# Mutating a minibinder against a Chitiniphilus DUF3298 protein

The target was a DUF3298 domain-containing protein from Chitiniphilus, possibly just one domain of it.

Target sequence: MSLFIGDKEKFAIELASNEELGHKVGRLRIWLGDKYIGTFDDASIYSLVLMQLKNVLAKNLDVECLDFDDMVRVYDLIKSEKFDGAARYFLSLGDSFDDFSIVAFCKDGEVFFIWTLMDEHFFEYEDYPTGLQYSIVPVAYFSKVLSGFSRG

The site lay largely on loops, with some helix and strand. It mixed acidic residues, including D42, D95, D98 and E120, with aromatic ones such as F90, F122 and F123.

The starting design was a 69-residue minibinder: QSPDRFFARRTPEELQEIAEKLAAAAANPRPSLYFQNRRRLAKLYEYAQKNGVPLSPALVEQIRRVLRQ

Structure prediction before any mutation:
């Protein structure tokens, strides 16, 4: 049975069966509004995942990002790298997440995640939706979940 | 290795093609995918070496160059 830190319909970190918060390396994946990123078929460095997620809180981007068309536009803007520092908004969580292209940033007390499962992925993801996905998480809740994960 | 099942289901020709795509992608230093593609390429190359999968000499040279960066 998996262990969840947080609410998978909002934002949660899931540890696979037999994983514990005190581990340094293990199988985890992240839930973003009832969809997940990552795979249990590879291992993650817990402190790297935590550090990269915490770093999103310092990555403010003042863009209009209200509906799906905005999410696509913002994702494409960042991916184009046509402005200084655009690359910092890509989230690099390590080996278990390499099948995903993930953008994350903060605006007005919210954490925005915009991502896609890449077409040529090494692992299997059952019935995973095609195209861009997005989720918005309040900073207070995001921080609460990360505090829970860091107690290992 | 966790991805070994993925690689084992592929013919040598399919692995050659996947490796060519990853090597081309990892040769482009766009930060968004650079490290991800390097890690994926390294996993494929390690599998190929351990299991005697024939990759073309030109591709092997390209992989070694990319992974030295």
């Amino acid at each position: 049975m998996s262990l969840f830190i947080g609410d998978k319909e909002k934002f949660a970190i899931e540890l696979a069966s037999n994983e514990e918060l005190g581990h340094k390396v293990g199988r985890l994946r992240i839930w973003l509004g009832d969809k997940y990123i990552g795979t249990f078929d590879d291992a993650s460095i817990y402190s790297l995942v935590l550090m990269q997620l915490k770093n999103v809180l310092a990555k403010n981007l003042d863009v209009e990002c209200l509906d799906f068309d905005d999410m696509v536009r913002v994702y494409d803007l960042i991916k184009s790298e046509k402005f200084d520092g655009a690359a910092r908004y890509f989230l690099s969580l390590g080996d278990s997440f390499d099948d995903f292209s993930i953008v994350a940033f903060c605006k007005d007390g919210e954490v925005f995640f915009i991502w896609t499962l890449m077409d040529e992925h090494f692992f299997e993801y059952e019935d995973y939706p095609t195209g861009l996905q997005y989720s918005i998480v309040p900073v207070a809740y995001f921080s609460k979940v990360l505090s829970g994960f860091s107690r290992g | 290795q966790s991805p070994d099942r993925f690689f084992a289901r592929r013919t040598p020709e399919e692995l050659q093609e996947i490796a060519e795509k990853l090597a081309a992608a990892a040769a482009n230093p766009r930060p968004s995918l650079y490290f991800q593609n390097r890690r994926r390429l390294a996993k494929l190359y390690e599998y190929a070496q351990k299991n005697g999968v024939p990759l073309s000499p030109a591709l092997v040279e390209q992989i070694r160059r990319v992974l030295r960066q």

Every structure here was computed, and every rise, fall or lack of change in binding was an estimate rather than a measurement. Each step mutated the best design so far, called the parent, and was judged against it.

## Step 1: R39K

The R39K mutant looked like a wash in predicted binding. On the binder's second helix, R39 had formed salt bridges with target D95 and D98 and rested against G94. Lysine kept the bridges but lost the G94 contact, suggesting that positive charge mattered more here than arginine's shape. The parent was retained.

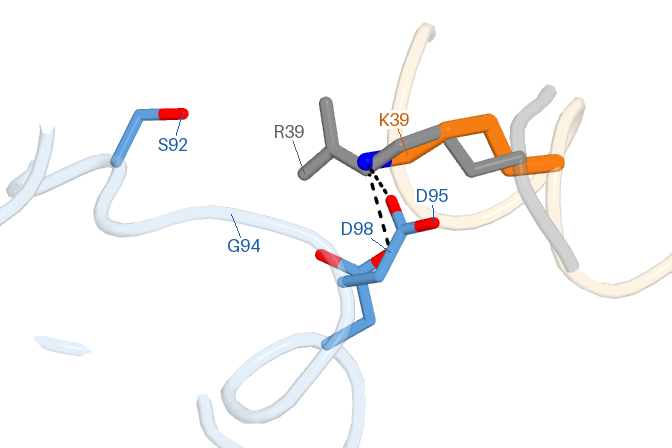
R39K beside target G94, D95 and D98, with the old side chain gray, the new one orange and target residues blue. Only one of the repeated predictions is pictured each time, with dashes for its possible hydrogen bonds; the description keeps to bonds found in a majority of the models.

## Step 2: F6D, R30K and R40G

For the F6D, R30K, R40G variant, predicted affinity fell. In the parent, loop residues F6 and R30 had touched target F122 and the K79 backbone, respectively. Helical R40 had bridged to target D99, bonded to the E120 backbone and lain against D98 and F122. The variant could not be placed reliably. Adding a carboxylate and removing an arginine probably suited this acidic site poorly, but the effects were inseparable.

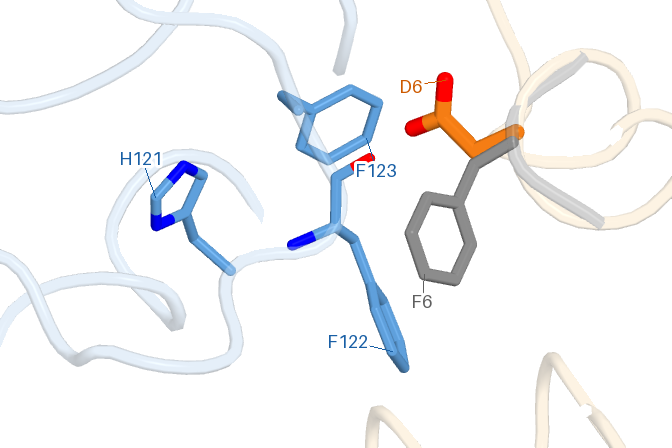
F6D near target H121, F122 and F123, with the variant laid onto the parent's pose.

## Step 3: Q36Y and R39K

Q36Y with R39K sent predicted binding downward and left the binding mode uncertain. On the second helix, Q36 had hydrogen-bonded to the backbone of target D98 and F100. Since R39K alone had been neutral, tyrosine was the likely cause: its bulky ring could hardly reproduce the bonds of a slim amide.

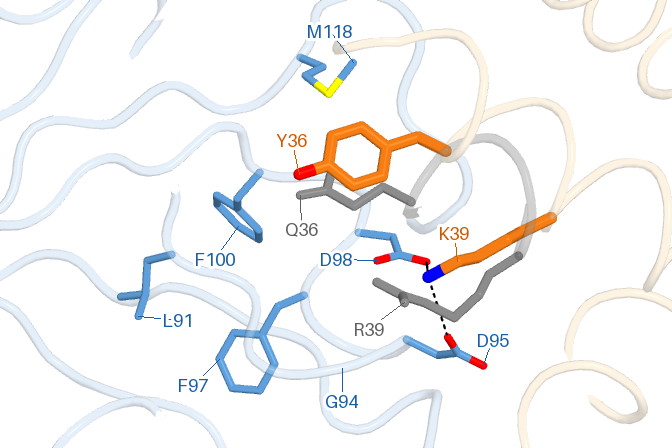
Q36Y and R39K near target D95, D98 and F100.

## Step 4: P31S and S32A

The P31S, S32A mutant was computed to be affinity-enhancing and became the parent. Both positions lay in the loop before the second helix. Residue 31 only grazed target E81 and A87, before and after. S32 had touched target F90, whereas A32 nestled against both A87 and F90 and made a backbone hydrogen bond to E81. A methyl group plausibly suited this nonpolar patch, though removing the proline may also have let the loop settle.

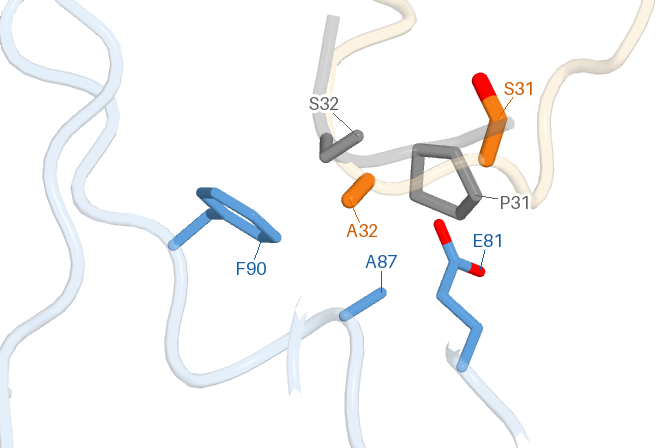
P31S and S32A beside target E81, A87 and F90.

## Step 5: F7P

The predicted outcome of F7P was a gain of affinity, and it was carried forward. Like phenylalanine, proline at this N-terminal loop position lay against target F122, but the pose shifted. Binder R10 and R40 gained hydrogen bonds to the backbone of target H121 and D98, respectively, and binder K43 reached F123. Binder P3 and F6 gave up contacts. Proline's restricted backbone may have favored this new arrangement.

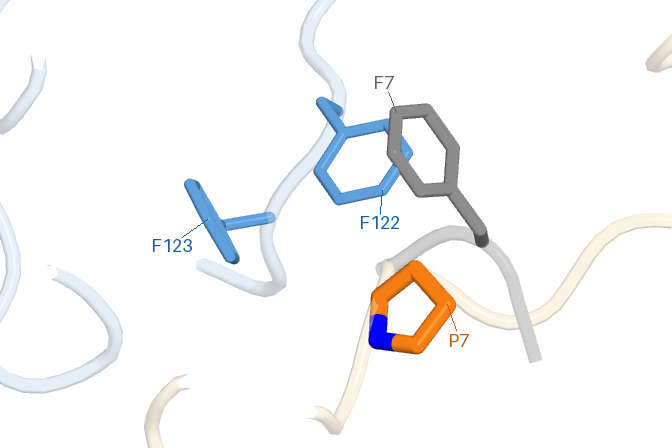
F7P beside target F122 and F123, with the old binder laid onto the new pose.

## Step 6: R5W, R9K and E46D

The R5W, R9K, E46D mutant looked like a long stride backward in the prediction. In the N-terminal loop, R5 and R9 had only brushed the target; now W5 leaned on target F123 and K9 bridged to E124. Helical residue 46 made no lasting contact in either form. However, binder K43 lost its contact with F123, and binder Y47 its contact with F122. The new interactions may have come at the expense of better ones.

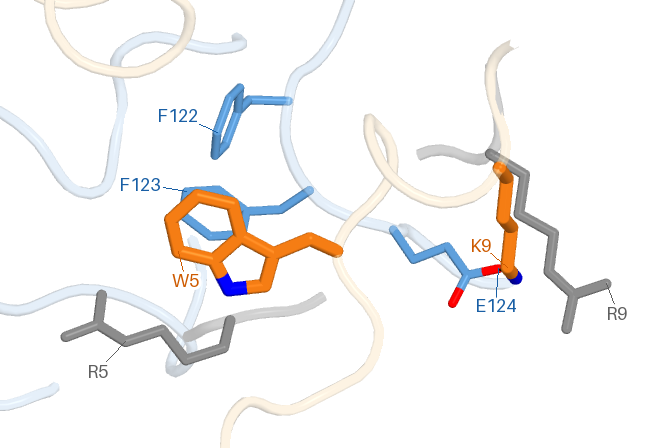
R5W and R9K near target F122, F123 and E124, with the old binder laid onto the new pose.

## Step 7: A8G and L33S

For the A8G, L33S variant, predicted affinity dropped sharply. A8 had shared a backbone-to-backbone hydrogen bond with target F122, and L33 had covered target F90. Neither replacement held a contact. Glycine may have loosened one loop while serine stripped nonpolar surface from the other, and either could have been costly.

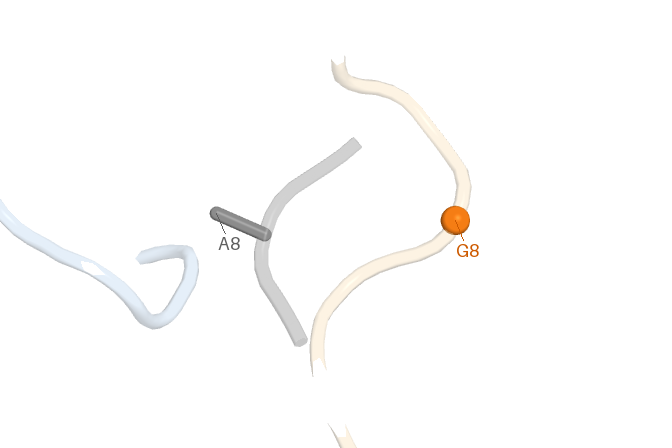
A8G, with the old binder laid onto the new pose and no target residue near enough to draw.

## Step 8: I18L

With I18L, the direction of predicted binding was downward. Both isomers lay against target E120 from the first helix, but the mutant lost the bond from binder R40 to the target's D98 backbone. The altered branching may have nudged the helices, although the local contacts offered no explanation.

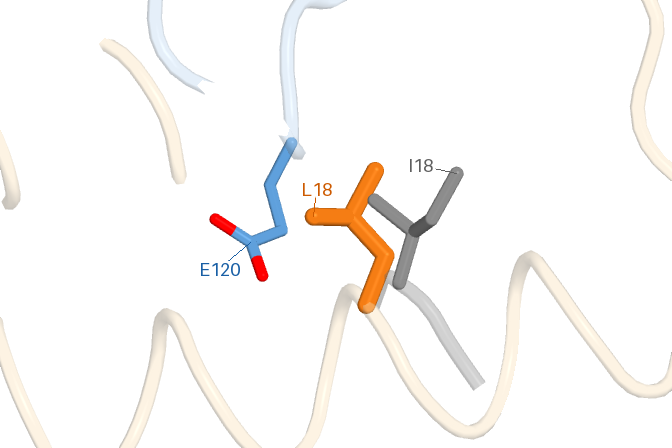
I18L beside target E120.

## Step 9: D4N, A8L and L44I

Computation classed the D4N, A8L, L44I mutant as affinity-reducing. Residue 4 lost a marginal contact with target D41, while helical residue 44 stayed against target F122. L8 lacked alanine's backbone bond to F122 and merely skimmed E124. The pose moved, and binder P7 left F122. A displaced N-terminal loop was a plausible cause, but no single mutation could be blamed.

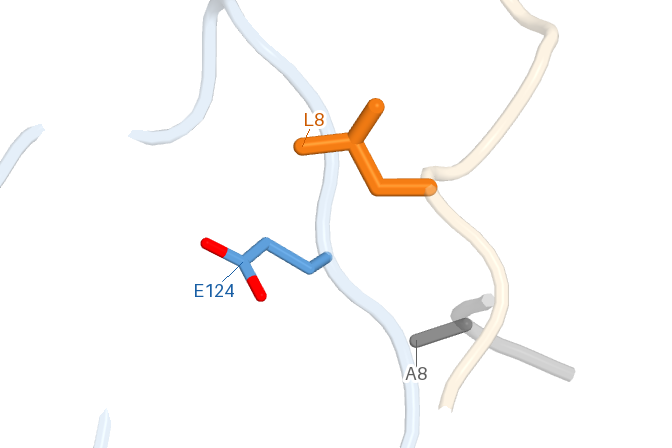
A8L near target E124, with the old binder laid onto the new pose.

## Step 10: R5W

For R5W alone, the predicted outcome was a large loss of affinity. Arginine had scarcely reached target D41, and tryptophan found no stable partner. Yet the contacts that binder R10, R40 and K43 had gained in step 5 all disappeared. The effect seemed indirect, perhaps through loop conformation or lost positive charge, and could have accounted for step 6 too.

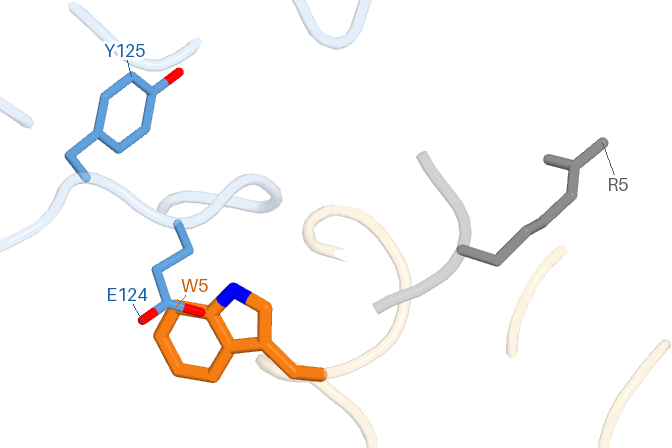
R5W near target E124 and Y125, with the old binder laid onto the new pose.

## Step 11: L33Q, L44V and Q62Y

The L33Q, L44V, Q62Y mutant looked about even with the parent in predicted binding and was not kept. Q33 preserved leucine's contact with target F90 and added hydrogen bonds to K79 and S101, while binder R40 gained a salt bridge with target E120. V44 drew back from target F122, and residue 62, on the third helix, remained disengaged. Gains and losses may have cancelled, or all may have been small.

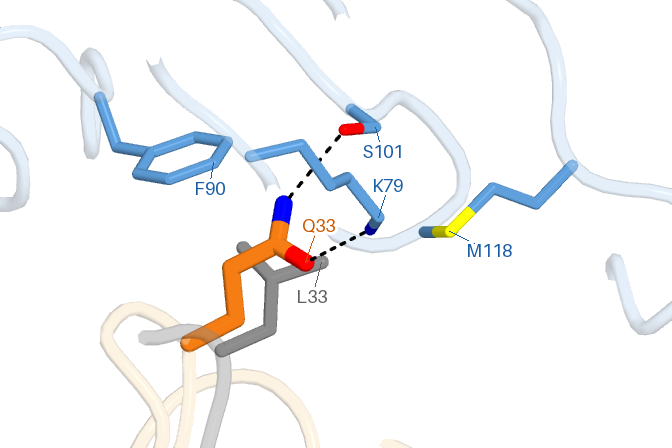
L33Q among target K79, F90, S101 and M118.

## Step 12: K43E

For the K43E variant, predicted affinity fell steeply, and no dependable pose emerged. From the second helix, K43 had bridged to target D42, bonded to the D95 backbone and lain against F122 and F123. Lysine suited this spot with a hydrocarbon stem for the rings and a cationic tip for the acid. Glutamate was probably repelled by the aspartates.

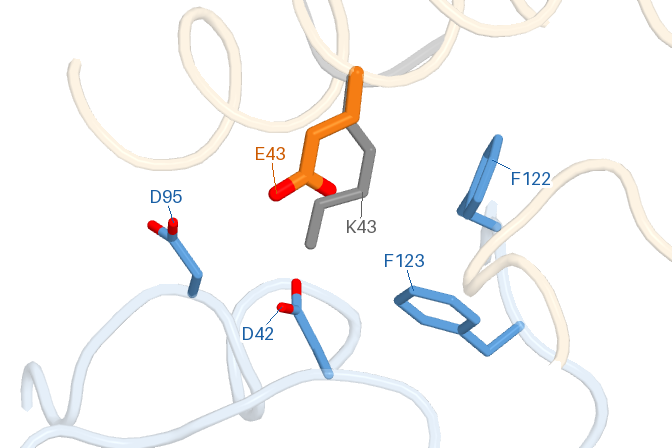
K43E near target D42, D95, F122 and F123, with the variant laid onto the parent's pose.

## Step 13: A8Y and K43N

A8Y with K43N drove predicted binding far downward. Y8 lay against target F122 and F123 but lacked alanine's backbone bond. Short, neutral N43 hydrogen-bonded to target D95, giving up the D42 bridge and both rings. Binder P7 and I18 also lost contacts, and new polar interactions from binder R39 and R40 did not compensate. The result fitted a need for a long cation at 43, though tyrosine may have contributed.

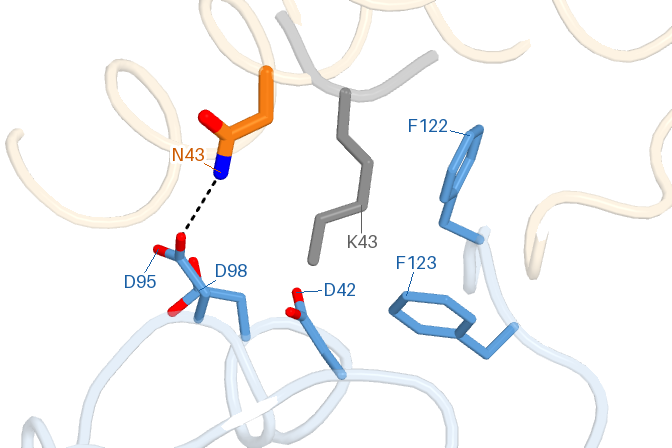
K43N near target D42, D95, F122 and F123.

## Step 14: I18V and L33F

The I18V, L33F mutant was classed as affinity-reducing by the calculation. V18 still touched target E120, and F33 extended leucine's contact with target F90 to S101 and M118. The broader contact did not explain the decline. Valine may have underfilled its space, or the ring may have fitted awkwardly.

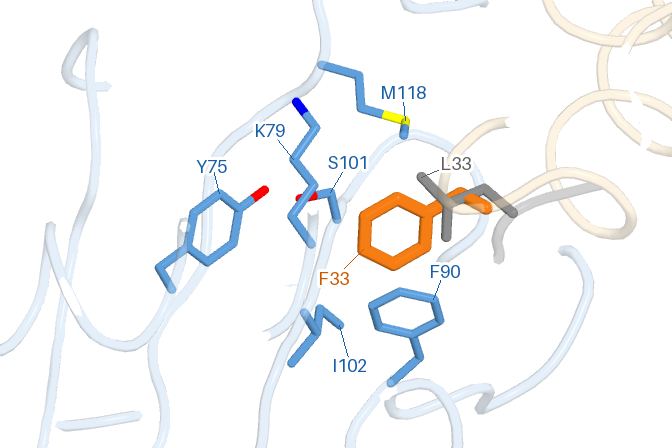
L33F among target K79, F90, S101 and M118.

## Step 15: L22A

The predicted result of L22A was a large loss of affinity. This first-helix position hardly touched target E120 in either form. Nevertheless, binder K21 lost its salt bridge to E120, while binder R40 gained one and ceased to rest on target D98. Leucine probably served as a support, positioning the residues that engaged the target.

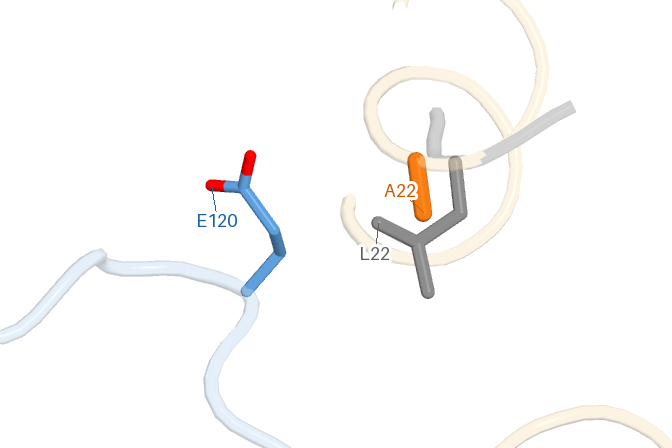
L22A near target E120.

## Step 16: D4S, K43R and L44V

The D4S, K43R, L44V mutant looked like an improvement in predicted binding and became the parent. R43 kept the salt bridge to target D42 and the contacts with F122 and F123, though not the D95 backbone bond. S4 made no lasting contact, and V44 only grazed F122. Arginine's flat guanidinium may have suited the acid and rings, and losing D4 may have eased repulsion, but neither mutation was tested alone.

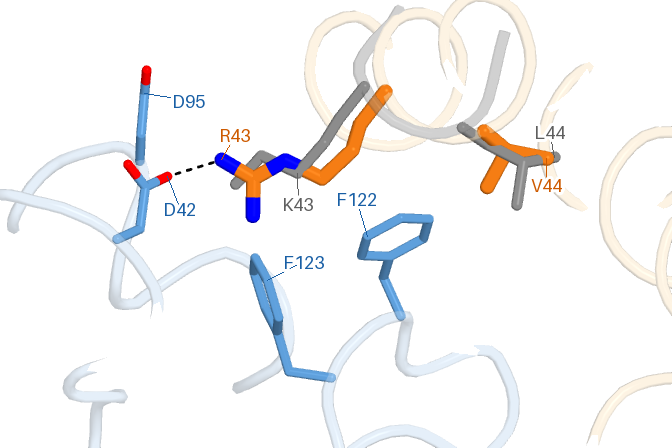
K43R and L44V near target D42, D95, F122 and F123.

## Step 17: R5W and R43K

For the R5W, R43K variant, predicted affinity fell far below the parent's. W5 again found no partner. K43 kept the target contacts at D42 and F122 and regained the D95 backbone bond, but lost F123, while binder L22 slipped off target E120. Because R5W had been so damaging alone, this step could not establish that arginine surpassed lysine at 43.

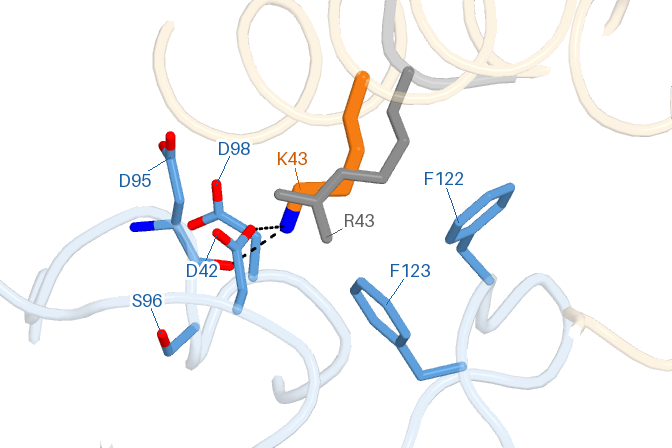
R43K near target D42, D95, F122 and F123.

## What the predictions favored

The best design came from step 16 and carried D4S, F7P, P31S, S32A, K43R and L44V. Its predicted binding was far better than the starting design's, and its interface was modelled with confidence.

Final sequence: QSPSRFPARRTPEELQEIAEKLAAAAANPRSALYFQNRRRLARVYEYAQKNGVPLSPALVEQIRRVLRQ

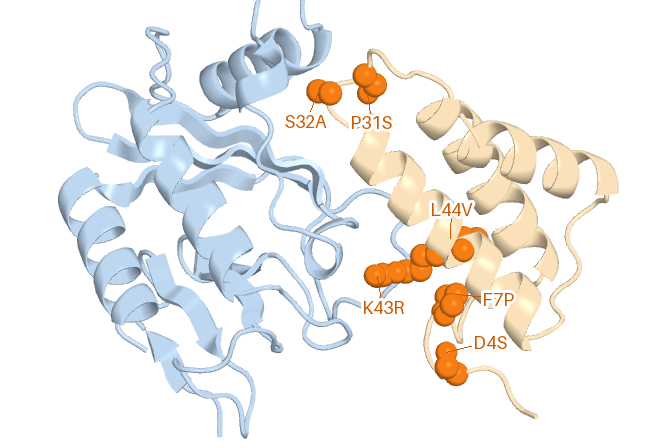
The final complex, with the target pale blue, the binder pale orange and the side chains changed from the start as orange spheres.

The predictions favored a positively charged second helix facing the target's aspartates. Binder position 43 called for a long cation that could reach target D42 while lying against F122 and F123. Position 39 accepted arginine or lysine opposite D95 and D98, and Q36 and R40 supplied hydrogen bonds to the target backbone.

Around that helix, the favored design set P7 and Y47 against target F122, R10 against the H121 backbone, and I18, K21 and L22 around E120. Small A32 fitted beside target A87 and F90, and leucine, or possibly glutamine, covered F90 from position 33.

The clearest things to avoid were an acid at 43, tryptophan at 5, alanine at 22, leucine at 18 and probably tyrosine at 36. Every variant that replaced A8 or R40 also fared worse, though always alongside other mutations. Added contacts did not reliably improve predicted binding, and residues at the very edge of the interface could matter greatly.